# Mutations in a minibinder against a Novosphingobium umbonatum DNA-binding protein

The target is a DNA-binding protein from Novosphingobium umbonatum.

Target sequence: MGLPMKQEAALESQNHLMKTEEAGRYLGLSSSLLNKLRLTGGGPVFVRLAGRAIRYRKADLDAWVNASVMASTSAYPESTGAAA

Starting minibinder sequence: LSEFVKENLDIFEKQLSDEEKEIFYDFLSFIKEENPKLFLEALENGESKEFEEYLNEKEEEYKKEDEKLYKKFKKARKLLKKFIKFLKKNQ

Predicted complex (target, then binder):
């Protein structure tokens, strides 16, 4: 009864639990930047498992990317100094 | 984290190799999550005796279980000490 582990991989295509290194490869970012964002805030949602294990779900990485999309340059507060 | 700490992280990290940054941020994020009060106090006021005891306990844990993690944690402790000194210098 040696079922292949690939069965779970197919079901996990959207919710696959990635280690920080893998998440970095997926996003095109370094693992140190993801580590920094966990410290400073502003990074993707992550999952902390028993003790020290950090994992990222693909869906949460995709959501973070989508929230980071700039809608237009006018959403950038370029003229904040003129608000008198 | 305060804006002062974040700005000084950006400056301090320029002195670190890629490996050192990975170790530094990985362990600091874990320490902050596990003991946020002690960690934040250490950044503001320097390492308390209680914080040093916590770090000693974690180091002993790693030494017993994982030699590679132990060596990385020792390096992270040195970097954290340097960063705390860096913050005090720039107050």
């Amino acid at each position: 009864m040696g079922l292949p582990m690939k069965q779970e991989a197919a079901l996990e295509s959207q919710n696959h639990l990635m280690k920080t290194e893998e998440a970095g490869r997926y996003l095109g970012l370094s693992s140190s930047l993801l580590n920094k964002l966990r410290l400073t805030g502003g990074g993707p949602v992550f999952v902390r498992l028993a003790g020290r294990a950090i994992r990222y779900r693909k869906a949460d990485l995709d959501a973070w990317v989508n929230a980071s999309v700039m809608a237009s340059t006018s959403a950038y507060p370029e003229s904040t100094g003129a608000a008198a | 984290l305060s804006e002062f700490v974040k700005e000084n992280l950006d400056i301090f990290e320029k002195q670190l190799s890629d490996e050192e940054k990975e170790i530094f941020y990985d362990f600091l994020s874990f320490i902050k999550e596990e003991n946020p009060k002690l960690f934040l106090e250490a950044l503001e006021n320097g390492e308390s005796k209680e914080f040093e005891e916590y770090l000693n306990e974690k180091e002993e844990e790693y030494k017993k279980e994982d030699e590679k993690l132990y060596k990385k944690f020792k390096k992270a402790r040195k970097l954290l000490k340097k960063f705390i000194k860096f913050l005090k210098k720039n107050q």

All structures and mutational effects described here are computed predictions, not measurements.

## D18E

D18E is predicted to be strongly advantageous. In the binder's second helix, D18 has no stable contact with the target, whereas E18 hydrogen-bonds to target S32, and binder E22 now packs against target S31 and S32. The extra methylene of glutamate probably brings the carboxylate within reach of the serine. This mutant becomes the baseline.

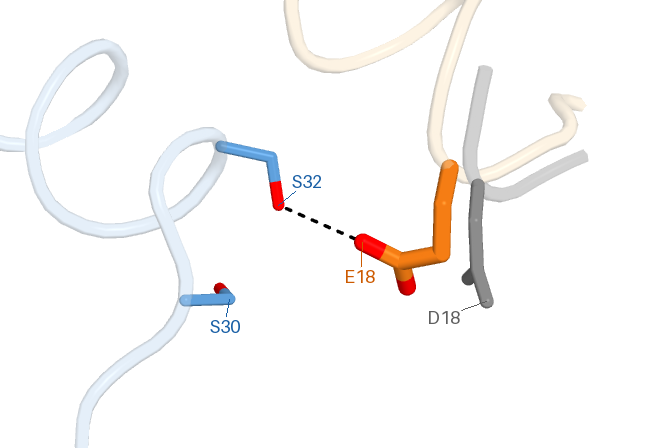
D18E near target S30 and S32, with the old side chain in gray, the new one in orange and target residues in blue. Each close-up shows one of several predicted models, with close polar atoms joined by dashes; a bond that most other predictions lack is treated as absent in the text.

## E22Y+S29A

E22Y+S29A is expected to enhance affinity. Binder Y22 keeps the glutamate's packing on target S31 and S32 and its backbone hydrogen bond with N35, while adding packing on E21 and N35 and a hydrogen bond to E21. Further along the second helix, A29 lies against target R38 and L39, as serine did, and binder F30 loses contact with target R52. The ring's broader coverage and alanine's helix preference could each contribute. Both mutations enter the baseline.

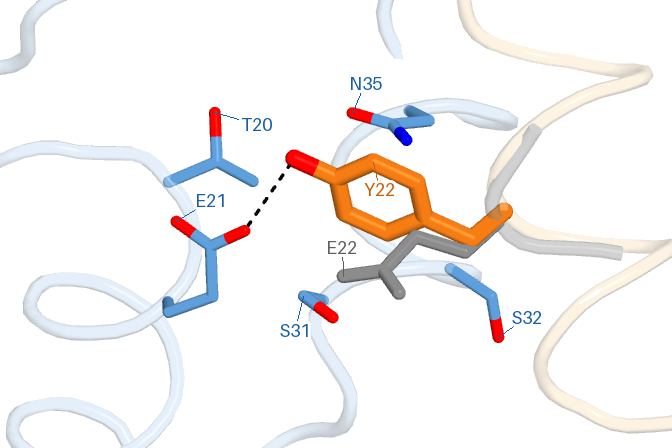
E22Y beside target T20, E21, S31, S32 and N35.

## L9F+F30D

L9F+F30D is predicted to be tolerated. In the binder's first helix, L9 only grazes target L39 and T40, while F9 packs on L39. Binder D30 trades aromatic packing on target R48 for salt bridges with R38, R48 and R52, and binder Y22 picks up target T20. The new charge pairs bring no net gain, perhaps because they must offset lost packing and displaced water. The baseline is unchanged.

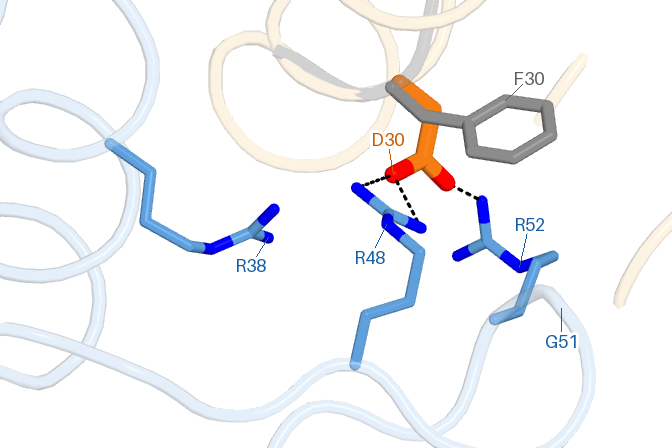
F30D with target R38, R48, G51 and R52.

## S48P

S48P is predicted to bind about as well as the baseline. Neither serine nor proline makes a lasting target contact from this binder loop, which apparently accepts the more rigid backbone. Binder F30 regains target R52, but the mutation is not retained.

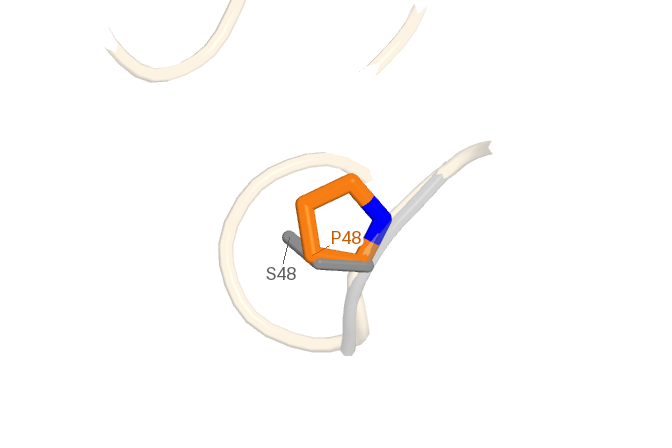
S48P, with no target residue close enough to be drawn.

## E13K+Y25N

By the model, E13K+Y25N is far less likely to bind. No reliable pose emerges, so only the old contacts can be described: binder E13 forms a salt bridge with target K36, and binder Y25 packs on N35, K36 and L39. Lysine would face a like charge, and asparagine would cover much less surface than the ring. Either could account for the loss, and the pair is discarded.

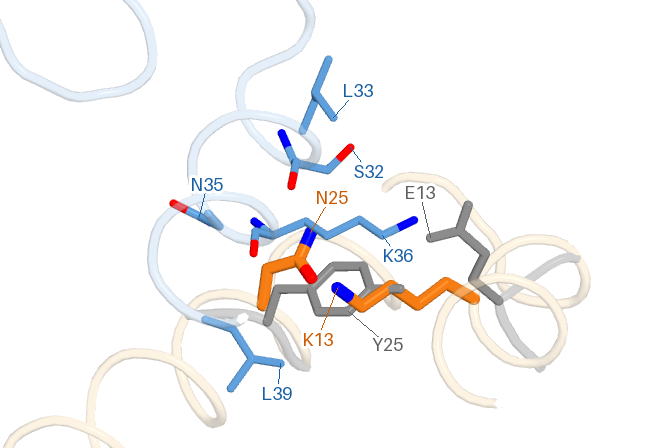
Y25N and E13K laid onto the baseline pose, near target S32, L33, N35, K36 and L39.

## D26R+K32V

D26R+K32V is predicted to be severely damaging, and the model cannot place the binder with confidence. In the baseline's second helix, D26 pairs with target R38 and K32 rests against target L39. Arginine would turn that attraction into repulsion, while valine is shorter than lysine and less suited to a helix. Their effects cannot be separated, and neither is kept.

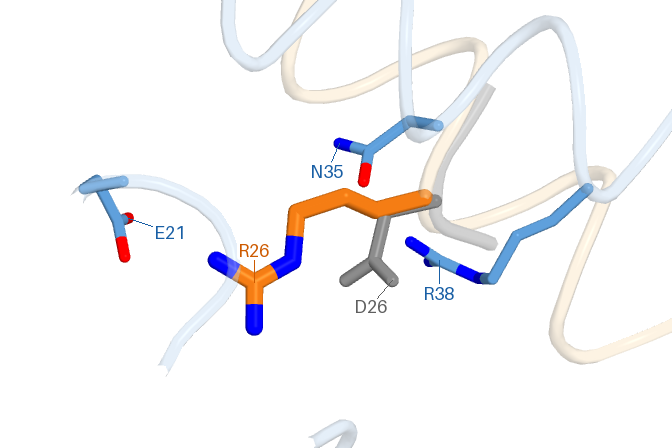
D26R laid onto the baseline pose, near target E21, N35 and R38.

## K32E+F39Y

A large drop in affinity is expected for K32E+F39Y, which also lacks a dependable pose. Binder K32 and F39, the latter in the third helix, both pack on target L39 in the baseline. Glutamate offers less hydrocarbon than lysine, and tyrosine may push a hydroxyl into a nonpolar contact. One or both probably disturb the enclosure of this leucine, and the baseline stands.

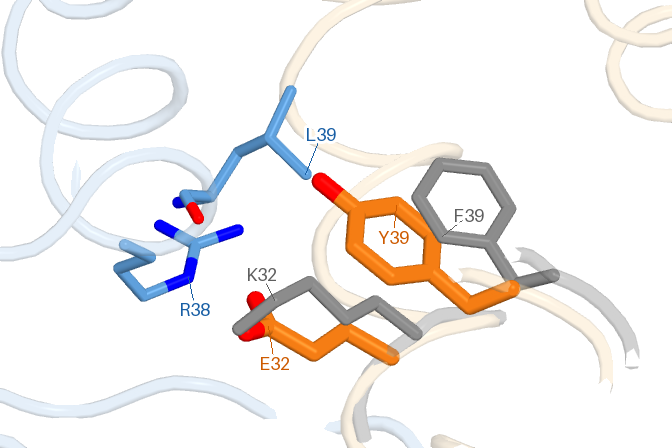
K32E and F39Y laid onto the baseline pose, beside target R38 and L39.

## A29D

A29D is predicted to destabilize the complex. Binder D29 retains alanine's packing on target R38 and L39 and adds salt bridges with R38 and R48, while binder F30 touches target R52 again. The contacts alone do not explain the decline. Burying a carboxylate beside leucine, with a residue that favors helices poorly, may cost more than the salt bridges return. Alanine stays.

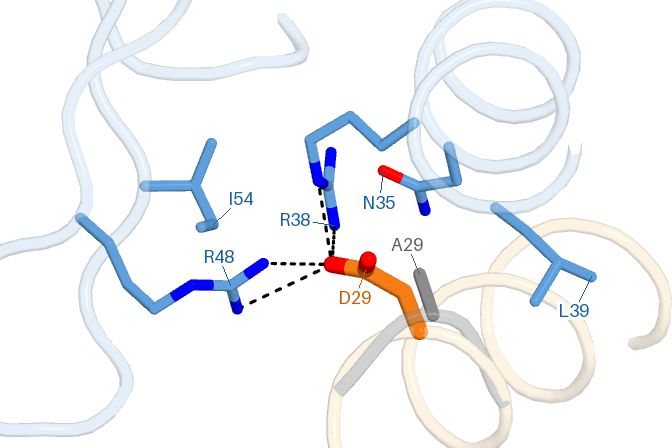
A29D among target N35, R38, L39, R48 and I54.

## E13D

E13D is expected to leave affinity essentially unchanged. The shorter aspartate still forms the salt bridge from the binder's first helix to target K36, suggesting that the flexible lysine accommodates either acid. The baseline keeps glutamate.

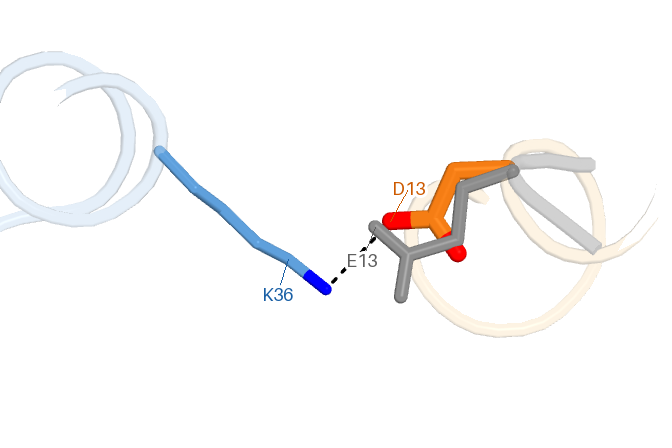
E13D beside target K36.

## E13R+F39L

E13R+F39L is predicted to bind much worse. Binder R13 puts a positive charge near target K36 in place of a salt bridge, and the leucine at binder position 39 no longer holds the phenylalanine's contact with target L39. Binder Y25 shifts from target L39 toward S32, and binder L1 leaves target T40. New contacts from binder Y22 to target T20 and from binder K32 to the target L39 backbone do not compensate. Repulsion and looser packing are both plausible causes, and the mutant is dropped.

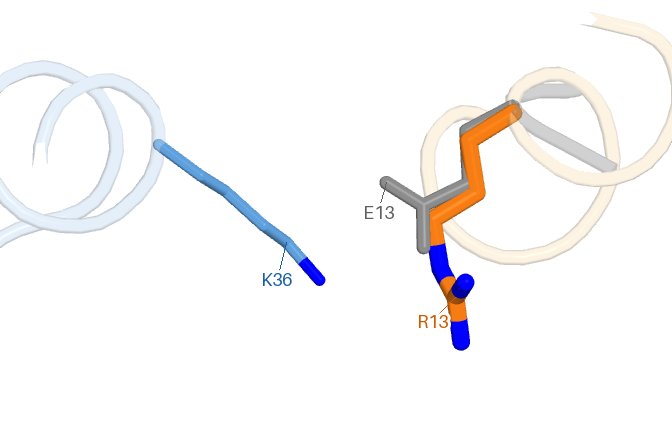
E13R beside target K36.

## I11K

The model predicts that I11K is tolerated. This position in the binder's first helix has no persistent target contact with either side chain, so the added charge probably matters little. Binder Y62 loses its packing on target R52 without evident cost. The baseline remains as it is.

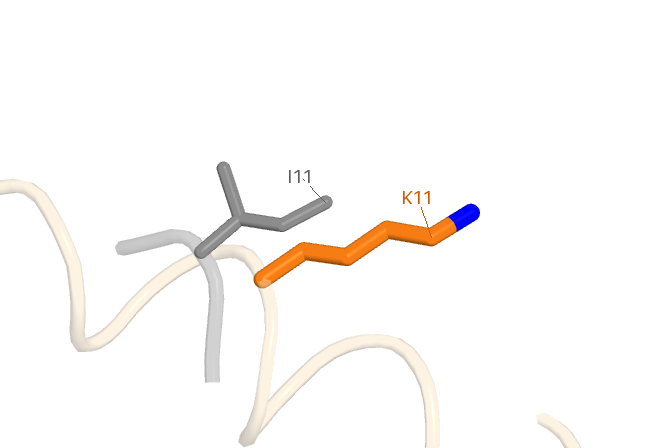
I11K, with no target residue near enough to be shown.

## K89A

K89A is about as likely to bind as the baseline, by the model. Neither lysine nor alanine engages the target from this site in the binder's fifth helix, consistent with the neutral result. The mutation is not carried forward.

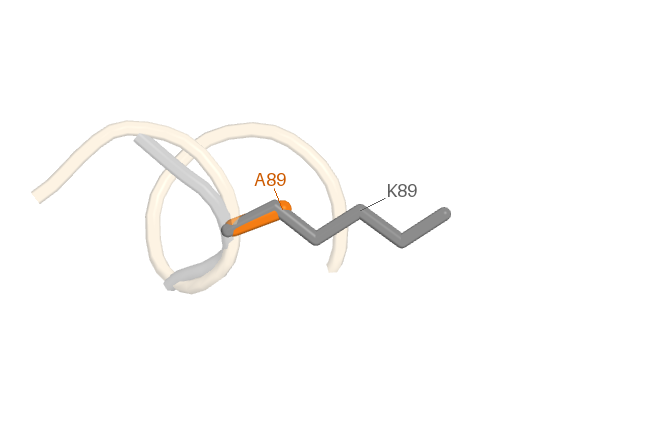
K89A, with no target residue within drawing range.

## E3F+E33V

E3F+E33V is predicted neither to stabilize nor to destabilize the complex. Binder position 3 stays out of steady contact. Binder E33 packs on target R48 and forms a salt bridge with it, whereas V33 only brushes it. Elsewhere, binder F30 replaces Y62 against target R52, and binder K32 hydrogen-bonds to the target L39 backbone. The salt bridge appears dispensable in this setting, and the baseline is retained.

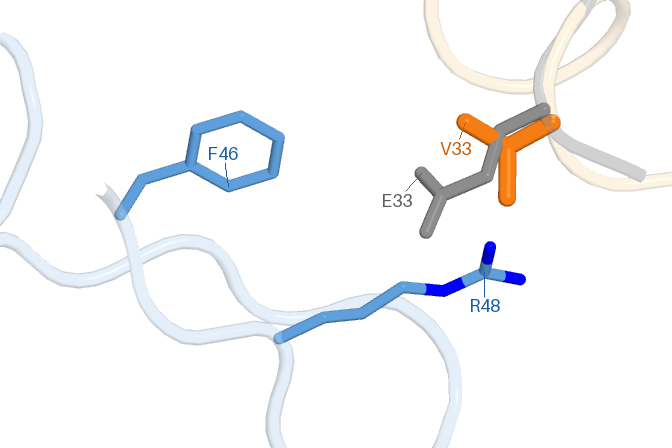
E33V near target F46 and R48.

## Y22F+L69E

Little change in affinity is expected from Y22F+L69E. Binder F22 loses the hydrogen bond to target E21 but preserves the ring's packing and the backbone bond with N35, and also reaches T20. In the binder's fifth helix, E69 gives up the leucine's contact with target R52. Neither the hydroxyl nor that leucine seems essential, and the mutations are not adopted.

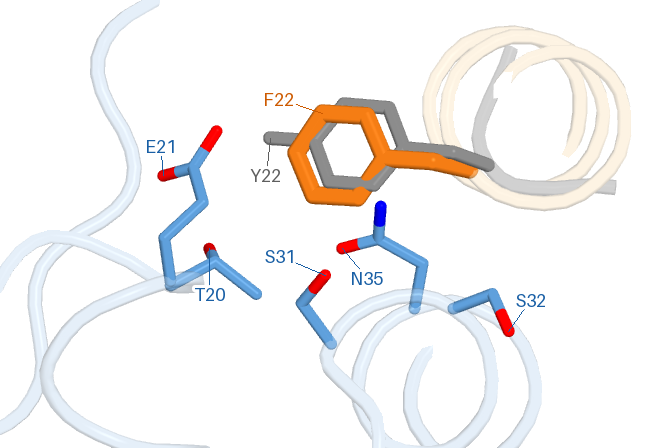
Y22F beside target T20, E21, S31, S32 and N35.

## K6T

K6T is predicted to be tolerated. Binder K6, in the first helix, only skims target T40, and threonine makes no steady contact. So marginal an interaction probably contributes little, and the baseline does not change.

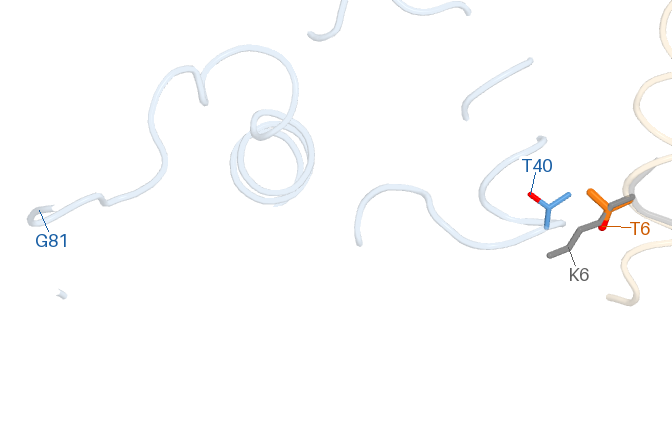
K6T near target T40 and G81.

## E13N+K21N

E13N+K21N is predicted to be highly damaging, with no trustworthy pose. Binder N13 lacks the charge that pairs E13 with target K36, while binder K21 has only a glancing contact with target S32 to lose. The missing salt bridge is an attractive explanation, although asparagine could also weaken either helix. Both mutations are set aside.

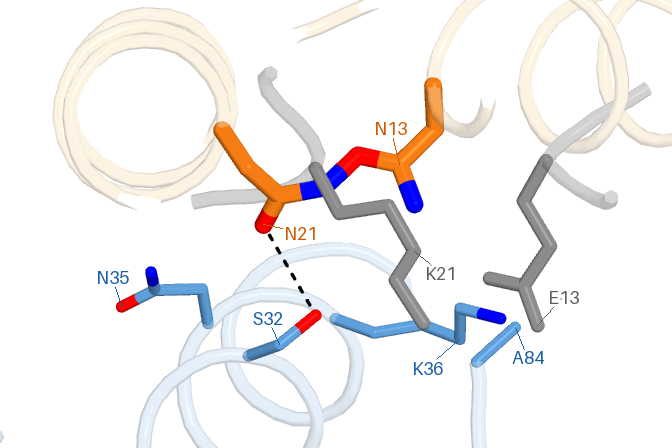
K21N and E13N with target S32, N35, K36 and A84.

## L1M+Y22E

L1M+Y22E is predicted to bind on a par with the baseline. At the binder's N-terminus, methionine keeps target L39 but loses T40. Binder E22 retains target S31, S32 and the backbone bond with N35, giving up the ring's other contacts. Meanwhile, binder F30 gains target R52 and I54, and binder K32 bonds to the target L39 backbone. This reversion cautions against crediting tyrosine alone for the gain from E22Y+S29A, though L1M could mask a loss. The baseline is kept.

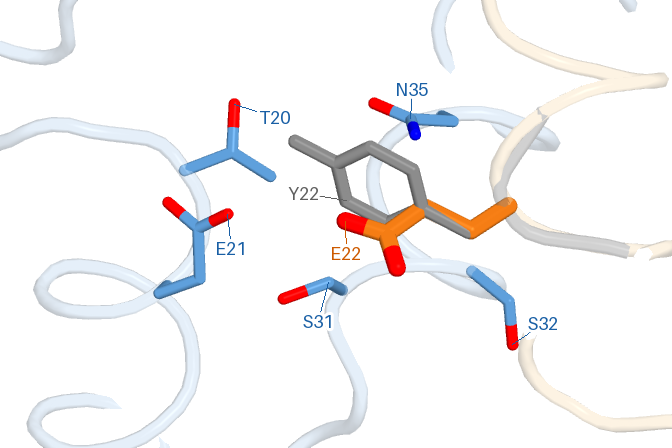
Y22E beside target T20, E21, S31, S32 and N35.

## Y25H

Y25H is expected to reduce affinity sharply. Binder H25 still packs on target N35 and K36 and adds a hydrogen bond to the S32 backbone, but it loses target L39. Gains between binder F30 and target R52, binder K32 and the target L39 backbone, and binder E34 and target R48 do not make up for the change. This single mutation suggests that the site needs a large ring that reaches the leucine, in keeping with the result for E13K+Y25N. Tyrosine is retained.

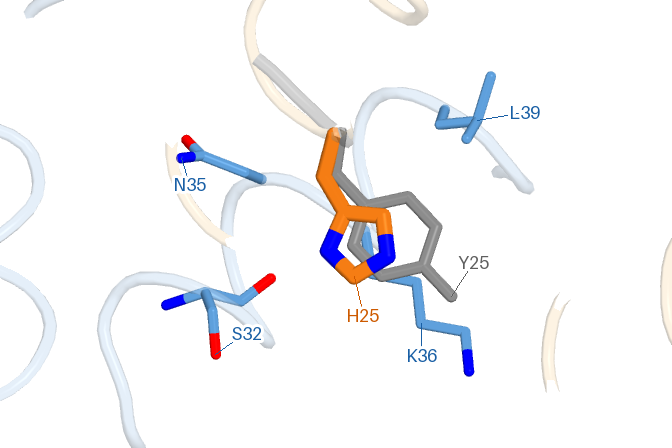
Y25H against target S32, N35, K36 and L39.

## D10Y+K21H

D10Y+K21H is much less likely to bind, according to the model, and its pose is unresolved. Tyrosine removes the salt bridge between binder D10 and target K36, and histidine replaces binder K21, which scarcely meets target S32. Loss of the acid may be responsible, but K21 also changes in the damaging E13N+K21N, so its role remains open. Neither mutation is kept.

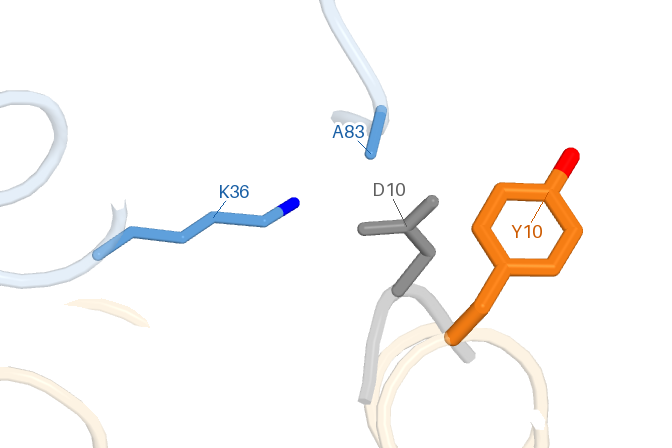
D10Y near target K36 and A83.

## The design carrying D18E+E22Y+S29A

The best design overall carries D18E+E22Y+S29A. It is predicted to bind far better than the starting minibinder, with a confidently modelled interface.

Final sequence: LSEFVKENLDIFEKQLSEEEKYIFYDFLAFIKEENPKLFLEALENGESKEFEEYLNEKEEEYKKEDEKLYKKFKKARKLLKKFIKFLKKNQ

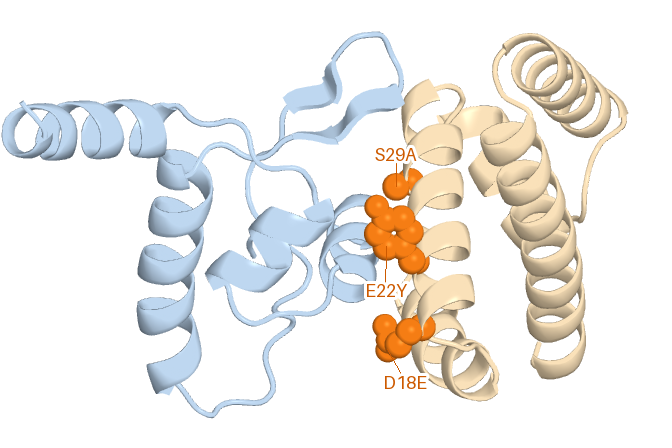
The final complex, with the target in pale blue, the binder in pale orange and the side chains that differ from the start as orange spheres.

The predictions favor a binder that surrounds target L39 with nonpolar surface, supplied by L1, Y25, L28, A29, F39 and the stem of K32. The clearest requirements are a large aromatic at binder position 25, where histidine falls short, and a small uncharged residue at 29, where aspartate is unfavorable despite its salt bridges. K32 and F39 are best preserved, although they are only tested in pairs of mutations.

Around this patch, the predictions favor a glutamate at binder position 18 to reach target S32, acids at 10 and 13 facing target K36, and an acid at 26 facing target R38. Either aspartate or glutamate serves at 13. Neutralizing or reversing these last charges is best avoided, with the caveat that each such change comes with another mutation. Binder position 22 accepts tyrosine, phenylalanine or glutamate in the combinations tested, and the contacts from positions 30, 33, 62 and 69 to target R48 and R52 appear adaptable. Extra salt bridges to these arginines bring no predicted benefit in the mutants examined.